# A nanobody against a Myxococcales DUF1844 protein

The target, a DUF1844 domain-containing protein from a Myxococcales bacterium: MTAPEPSLSDLAEFIAALALAAMGRSPIPGEELPVDRDRAQWLIGLIGKLEASLGPQVDATERQQIVQVLSQLRGLYAKL

The starting nanobody: EVQLVESGGGLVQAGGSLRLSCVASGINLRFNYLAWYRQPPGNERDWVATIGFRATYYADSVKGRFTVSRDNAKNTLYLQMNSLEPEDTATYYCWDGVNEIWGQGTLVTVSS

The predicted pose of the binder on its target:
């Protein structure tokens, strides 16, 4: 059994989970999470910095996944 | 545009198994909370399971019998249902908790 090598998409995924929680989204029905707009904005910005730091060594699929999650999170934030 | 399409429902005898599929478009499942809900005949829609980031969550009534999983390459959510009981009879729905979008549902009937 081999452990998978961590990826930038894994990092983006973790930050996205924190951003969703800050926007009140929970995977558990009935759970109320407080909305913290400043925290959500900061976390989304962190993914933006990750995206901006992607070099030529990052394959196109991983790059596109990070771009997609950033777009999705920014869209949700705009609706707060 | 986000769309969720369920399939795999059908008639099965008690003790049997089924696997449901939910094909998503317009979202990347890796960065989303997707859930299964079910609506038994004449009853309210009940939560069954959620797959999020690196973790899965189950209602007590299905723990140990149902397994939620995903295939990110196919953008597909699965629900493996084992040891089915007549009380599991319901229309099963895929739910996107981020965009608040429901699928159309797939009927599962478990006969005794």
């Amino acid at each position: 059994m081999t452990a998978p090598e961590p990826s930038l998409s894994d990092l983006a995924e973790f930050i996205a989970a924190l951003a969703l929680a800050a926007m009140g989204r929970s995977p558990i029905p009935g759970e109320e999470l407080p909305v913290d707009r400043d925290r959500a904005q900061w976390l989304i910005g962190l993914i933006g910095k990750l995206e901006a730091s992607l070099g030529p060594q990052v394959d196109a699929t991983e790059r596109q996944q990070i771009v997609q999650v950033l777009s999705q999170l920014r869209g949700l934030y705009a609706k707060l | 545009e986000v769309q969720l399409v369920e399939s795999g429902g059908g008639l099965v005898q008690a003790g049997g198994s089924l696997r449901l599929s939910c094909v998503a478009s317009g979202i990347n499942l890796r960065f989303n909370y997707l859930a299964w809900y079910r609506q038994p005949p004449g009853n309210e829609r009940d939560w069954v399971a959620t797959i999020g980031f690196r973790a899965t969550y189950y209602a007590d009534s299905v723990k140990g019998r149902f397994t939620v999983s995903r295939d990110n390459a196919k953008n597909t959510l699965y629900l493996q249902m084992n040891s089915l009981e007549p009380e599991d009879t319901a229309t099963y729905y895929c739910w996107d908790g981020v965009n608040e979008i429901w699928g159309q549902g797939t009927l599962v009937t478990v006969s005794s």

The site is mostly helical. The target offers acidic Asp10 and Glu13, greasy Leu20 and Leu76, polar Gln65, Gln68 and Gln72, and a loop from Arg25 to Pro29. Every structure and binding effect here comes from prediction rather than measurement.

Numbering runs sequentially along each chain, with no antibody scheme. Mutations are always in the binder, and the residues they touch belong to the target. Each round is compared with the working design, the best so far.

## The acidic helix and neighbouring loop

We begin with p.Phe53Tyr in CDR2, where phenylalanine rests against the target's Glu13. The mutant is predicted to bind more tightly and becomes the working design. Tyrosine also reaches Phe14 and Ala17, and its hydroxyl may suit this partly polar surface.

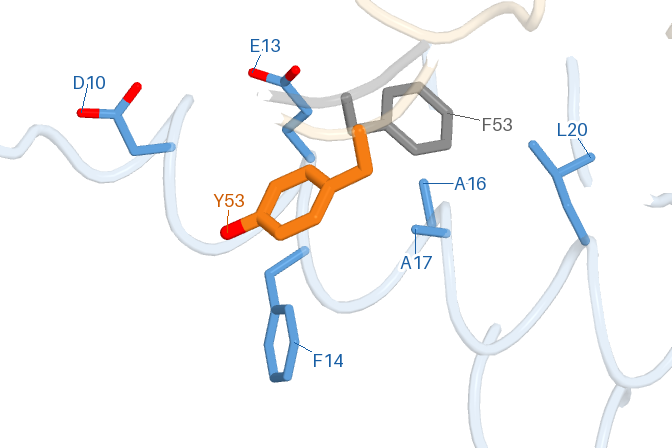
The p.Phe53Tyr mutation near Glu13, Phe14 and Ala17, with the old side chain gray, the new one orange and target residues blue. The close-ups each come from a single predicted structure, whose polar contacts are dashed; only those that persist from model to model count as bonds in the text.

Round two tries p.Tyr53Arg + p.Tyr57Ser + p.Val98Lys. Tyr53 covers that helical patch, Tyr57 lies on Pro27 and Ile28, and Val98 meets Leu20. Predicted binding is far weaker, so we discard it. No reliable pose emerges; trading nonpolar surface for polar groups may be responsible.

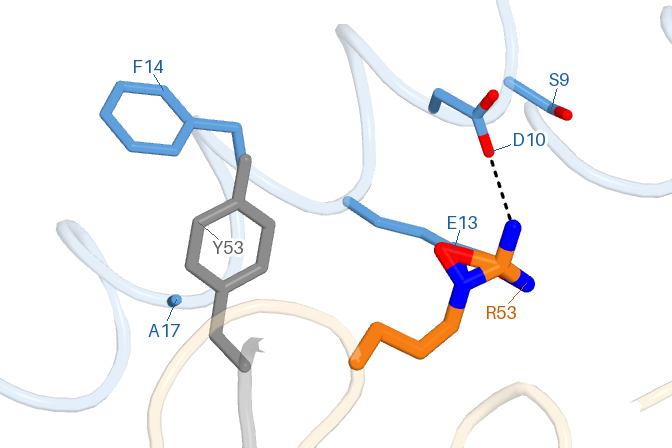
The p.Tyr53Arg mutation near target Glu13, Phe14 and Ala17.

Next comes p.Asn32Ser + p.Tyr33Trp + p.Thr50Ile. Asn32 hydrogen-bonds to Gln72, Tyr33 spans Leu20 and Arg25 through Pro27, and Thr50 bonds to Pro27's backbone. Predicted binding hardly changes, and the working design stays. Tryptophan covers the same residues, serine loses contact, and isoleucine shifts to Pro29. The binder's Val98 regains a backbone bond to Arg25, perhaps offsetting losses.

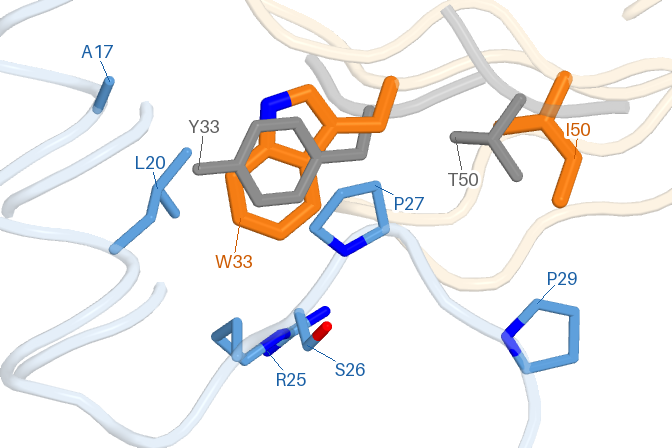
The p.Tyr33Trp + p.Thr50Ile mutations beside target Leu20, Arg25, Pro27 and Pro29.

## CDR1 and the glutamine face

Consider p.Asn28Phe + p.Phe31Ile + p.Glu100Asp. Asn28 hydrogen-bonds to Gln68, Phe31 nestles among Ala12, Glu13, Gln65 and Val69, and Glu100 grazes Arg25. This variant is predicted to bind more weakly and is dropped. Its pose is uncertain, though losing the ring at 31 is one plausible cause.

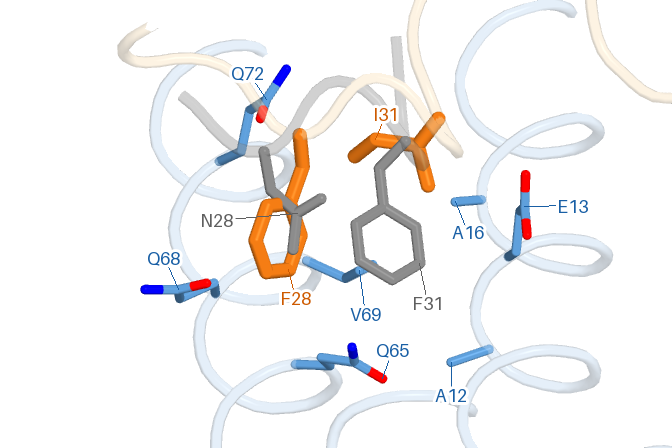
The p.Phe31Ile + p.Asn28Phe mutations near target Ala12, Glu13, Gln65, Gln68 and Val69.

Round five makes p.Asn28Thr + p.Leu34Ile + p.Gly97Asn. Asn28 bonds to Gln68, Leu34 has no lasting contact, and Gly97 bonds to Arg25 through its backbone. The result is predicted to bind far more tightly, and we carry all three forward. Threonine keeps the Gln68 bond while leaning on Gln65, asparagine adds a side-chain bond to Arg25, and isoleucine stays off the target. Both additions could help, but we cannot divide the credit.

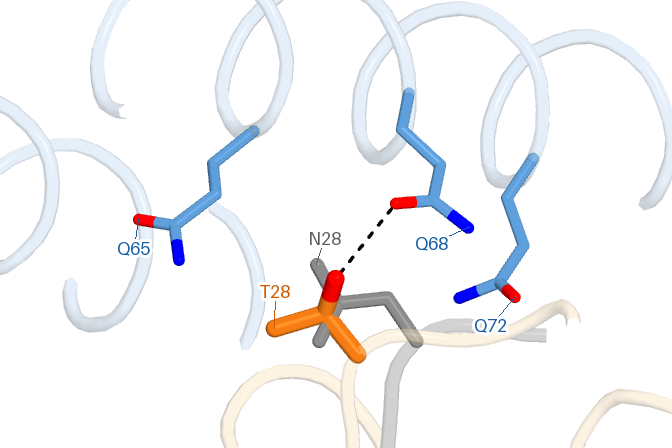
The p.Asn28Thr mutation beside target Gln65, Gln68 and Gln72.

Now take p.Thr28Arg + p.Arg30Pro + p.Tyr57Phe. Thr28 touches Gln65 and Gln68, Arg30 forms salt bridges with Asp10 and Glu13, and Tyr57 lies on the loop. Modelled binding is much weaker, and we reject it. The pose is unresolved, but proline removes a positive charge and constrains the backbone, either of which could hurt.

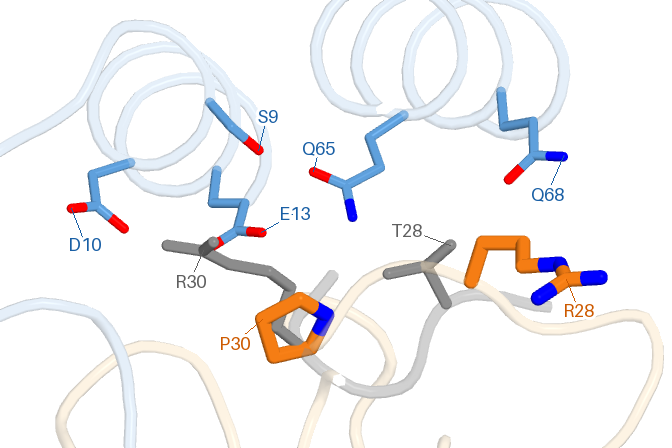
The p.Thr28Arg + p.Arg30Pro mutations near target Asp10, Glu13, Gln65 and Gln68.

In p.Arg30Lys + p.Tyr53Gln + p.Val98Tyr, we replace that same arginine, the tyrosine on Glu13, Phe14 and Ala17, and a valine now touching Gln72 and Leu76. This is predicted to bind far more weakly and is set aside. Lysine bridges to Asp10 but no longer Glu13, glutamine misses Phe14, and Tyr98 keeps valine's partners. A looser hold on the acidic helix may explain it.

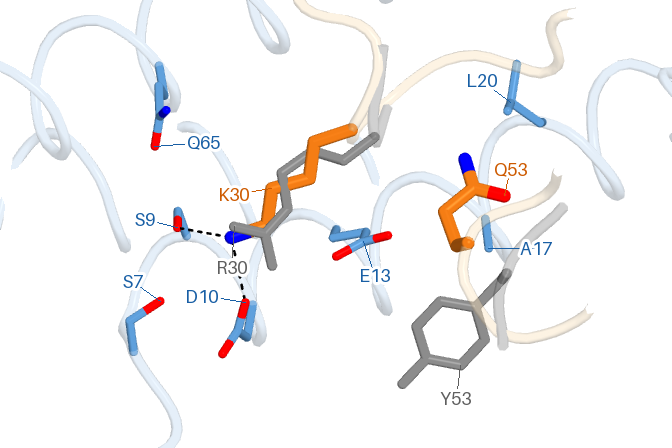
The p.Arg30Lys + p.Tyr53Gln mutations near target Ser9, Asp10, Glu13 and Ala17.

## The leucine patch and Pro27

Round eight pairs p.Gly52Ala + p.Val98Leu. Gly52 makes no steady contact, while Val98 touches Gln72 and Leu76. Predicted binding weakens, so neither is kept. Alanine reaches Pro27 and leucine keeps valine's partners, but the binder's Asn32 loses its bond to Gln72.

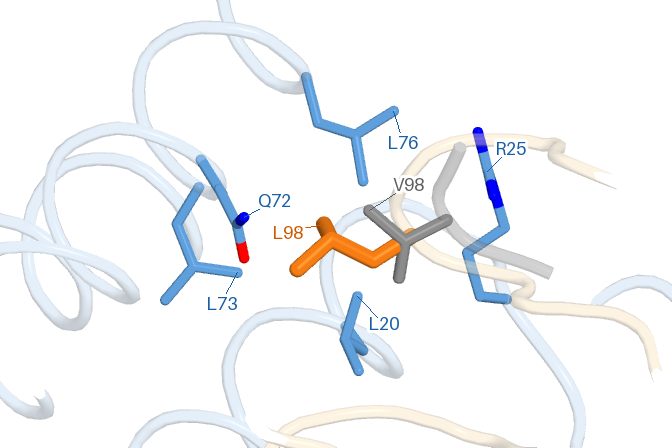
The p.Val98Leu mutation among target Leu20, Gln72, Leu73 and Leu76.

What about p.Val98Leu alone, replacing the valine on Gln72 and Leu76? It is predicted to bind more weakly, and the working design stands. Leucine finds no new partner, and the bond from binder Asn32 disappears again. The longer side chain may disturb the arrangement around Gln72.

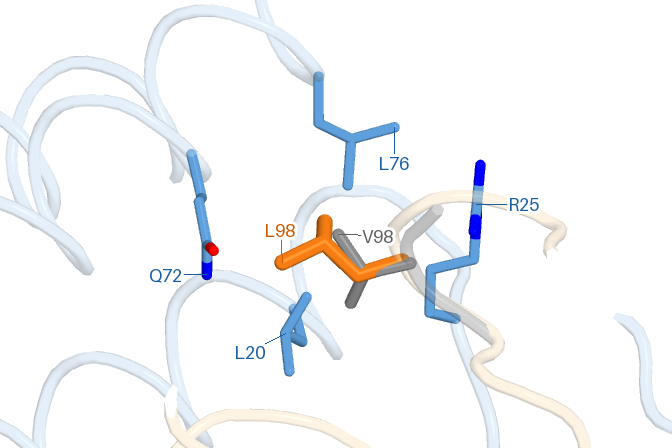
The p.Val98Leu mutation near target Gln72 and Leu76.

Then comes p.Asn32Thr + p.Val98Leu, changing the asparagine bonded to Gln72 along with that valine. The pair is predicted to bind more tightly, and we adopt it. Threonine only brushes Leu20, but leucine now reaches Leu20 and Leu73 too, and the binder's Gly26 gains a backbone bond to Gln72. Only position 32 differs from the previous round, so threonine seems to let leucine settle into the greasy patch.

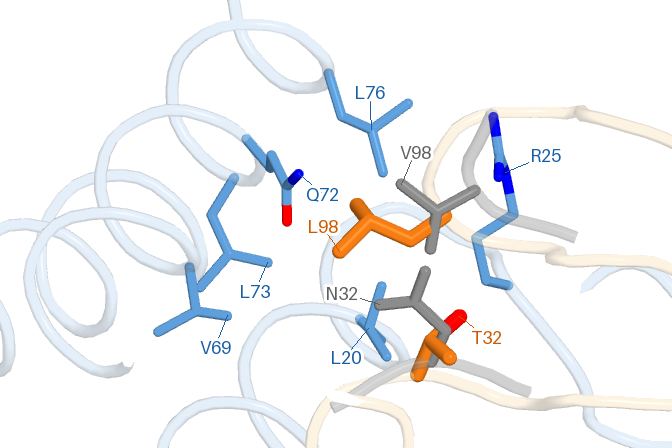
The p.Val98Leu + p.Asn32Thr mutations near target Leu20, Gln72, Leu73 and Leu76.

Round eleven applies p.Gly52Ala, again at a glycine without steady contact. Predicted binding tightens, and alanine joins the working design. Its methyl meets Pro27, while binder Tyr33 bonds to Ala17's backbone and binder Arg54 bridges to Asp10. A small filler may seat CDR2 better.

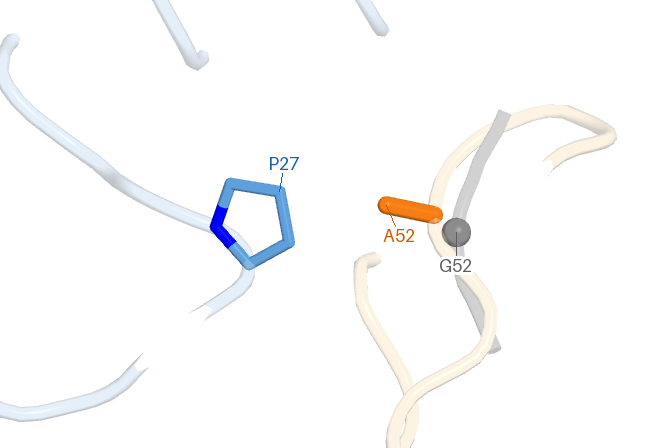
The p.Gly52Ala mutation beside target Pro27.

## Between the helices and along their edges

With p.Phe31Leu, we change the ring lying among Ala12, Glu13, Gln65 and Val69. The mutant is predicted to bind much more weakly and is discarded. Leucine touches the same residues, yet binder Gly26 loses its bonds to Gln68 and Gln72, and Ala52 leaves Pro27. The ring's shape probably positions the surrounding interface.

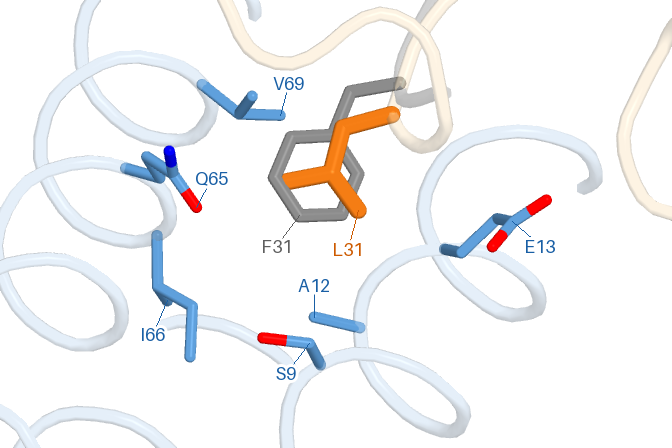
The p.Phe31Leu mutation among target Ala12, Glu13, Gln65 and Val69.

Next, p.Phe31Lys + p.Tyr53Ile replaces that ring and the tyrosine on Glu13, Phe14 and Ala17. Far weaker binding is predicted, so we move on. Lys31 makes only a backbone bond to Glu13, and isoleucine loses Glu13. A new salt bridge from binder Glu100 to Lys79 apparently cannot compensate for the lost packing.

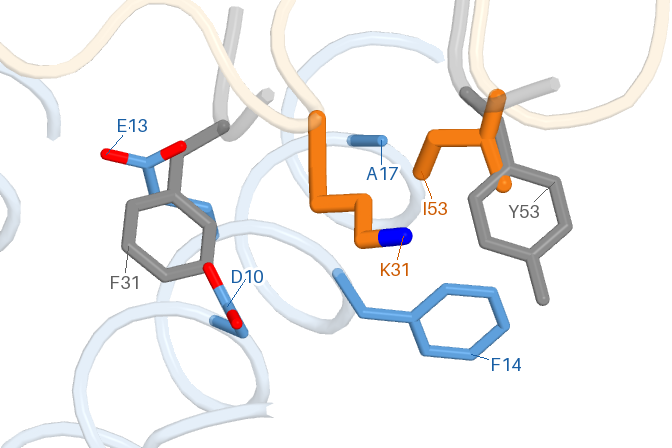
The p.Phe31Lys + p.Tyr53Ile mutations near target Glu13, Phe14 and Ala17, with the old binder laid onto the new pose.

Round fourteen, p.Tyr53Ser, shrinks that same tyrosine. Predicted binding is about equal, and we keep tyrosine. Serine gives up Phe14 and Ala17 but hydrogen-bonds to Glu13, while binder Tyr33 gains contacts with Ala17 and Ala21. Those gains may balance the missing ring.

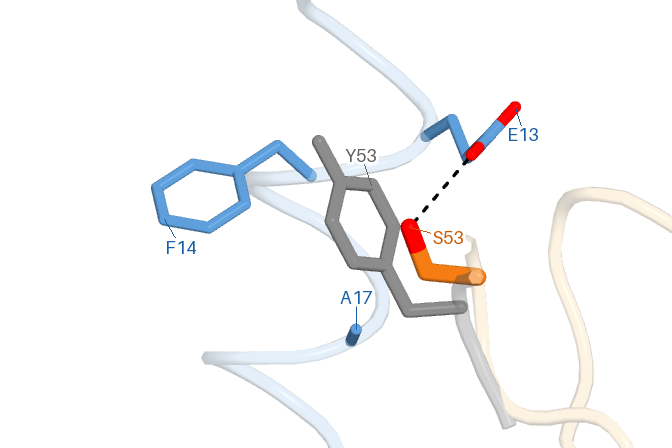
The p.Tyr53Ser mutation near target Glu13, Phe14 and Ala17.

Now try p.Arg30Gln + p.Tyr33Arg + p.Tyr53Ile. Arg30 pairs with Asp10 and Glu13, Tyr33 spans Ala17, Leu20 and the loop, and Tyr53 covers its helical patch. We reject this variant, which is predicted to bind far more weakly. No dependable pose results; removing a positive charge near the acids and adding one near the target's Arg25 could both hurt.

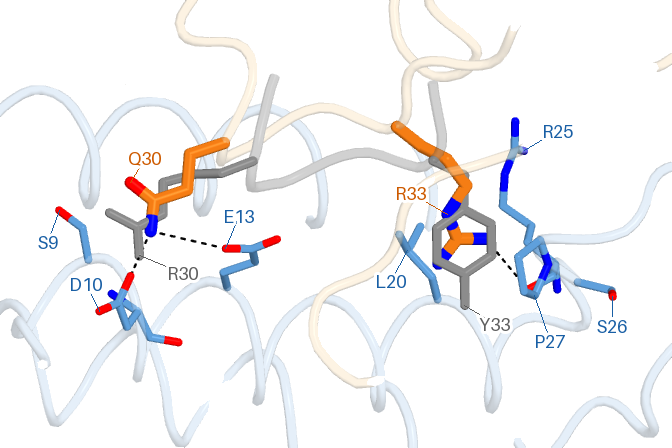
The p.Tyr33Arg + p.Arg30Gln mutations near target Asp10, Glu13, Leu20 and Arg25.

In CDR3, p.Asn99Ser changes a residue resting on Gln72. Modelled binding holds steady, and asparagine stays. Serine has no lasting contact, suggesting that this touch contributes little.

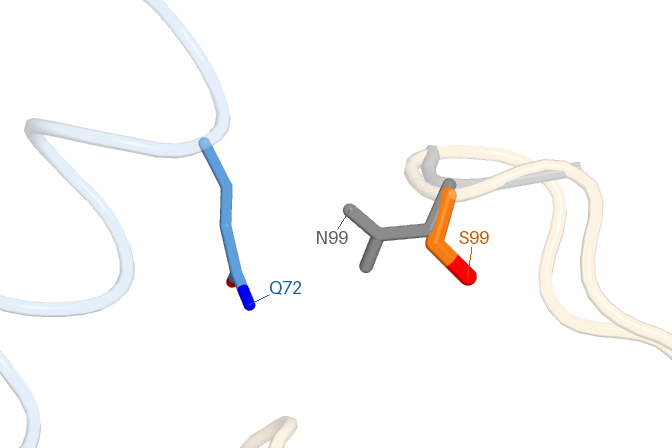
The p.Asn99Ser mutation beside target Gln72.

With p.Tyr33Asn, we remove the tyrosine that bonds to Ala17's backbone and covers Leu20 and Arg25 through Pro27. Predicted binding is essentially unchanged, and the working design remains. Asparagine merely skims Leu20 and the loop, so the contacts do not explain this tolerance.

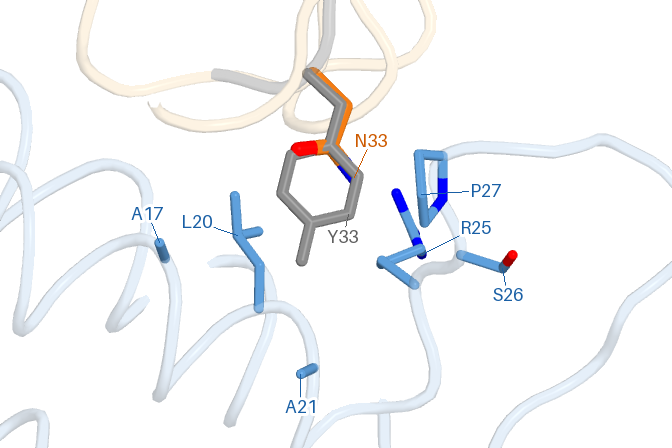
The p.Tyr33Asn mutation near target Ala17, Leu20, Arg25 and Pro27.

Round eighteen tests p.Phe31Asn + p.Thr32Leu, replacing the ring between the helices and the threonine brushing Leu20. The pair is predicted to bind much more weakly and is dropped. Leucine reaches Glu13, Ala16 and Leu20, but asparagine only grazes Gln72, and binder Gly26 loses its backbone bonds. Losing the ring is the likely cause, though it is not isolated here.

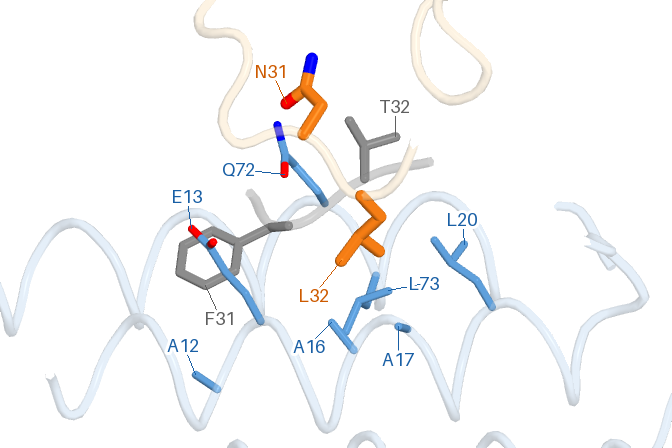
The p.Phe31Asn + p.Thr32Leu mutations near target Ala12, Glu13, Ala16, Leu20 and Gln72.

## What the target asks of a binder

The best design is round eleven's, carrying p.Asn28Thr + p.Asn32Thr + p.Leu34Ile + p.Gly52Ala + p.Phe53Tyr + p.Gly97Asn + p.Val98Leu. It is predicted to bind far more tightly than the start, with a confidently modelled interface.

Its sequence: EVQLVESGGGLVQAGGSLRLSCVASGITLRFTYIAWYRQPPGNERDWVATIAYRATYYADSVKGRFTVSRDNAKNTLYLQMNSLEPEDTATYYCWDNLNEIWGQGTLVTVSS

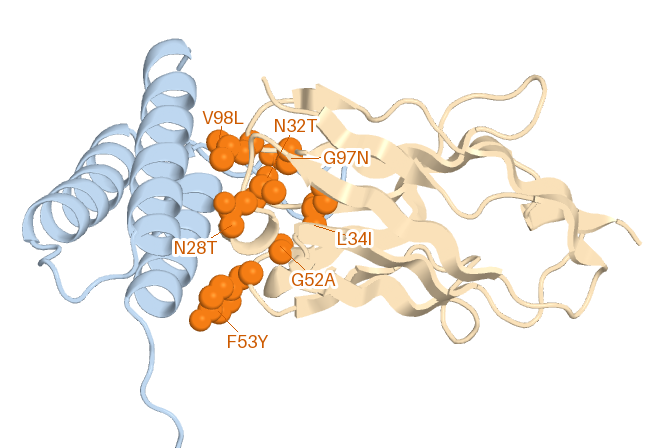
The final complex, target pale blue and binder pale orange, with side chains that differ from the start as orange spheres.

The predictions favor a binder with phenylalanine at 31 between the helices, where even leucine falls short. They favor arginine at 30 facing the target's Asp10 and Glu13, although it is only ever changed in combination. Leucine at 98 suits the greasy patch when threonine occupies 32, and alanine at 52 then helps against the target's Pro27. Thr28 by the glutamines and Asn97 by Arg25 are favored as part of a set with Ile34.

Binder position 53 does equally well with tyrosine or serine, both bearing hydroxyls, while 33 and 99 tolerate smaller polar residues. The predictions argue against removing the ring at 31, disturbing the charge pairing with the acidic helix, or placing leucine at 98 while asparagine remains at 32.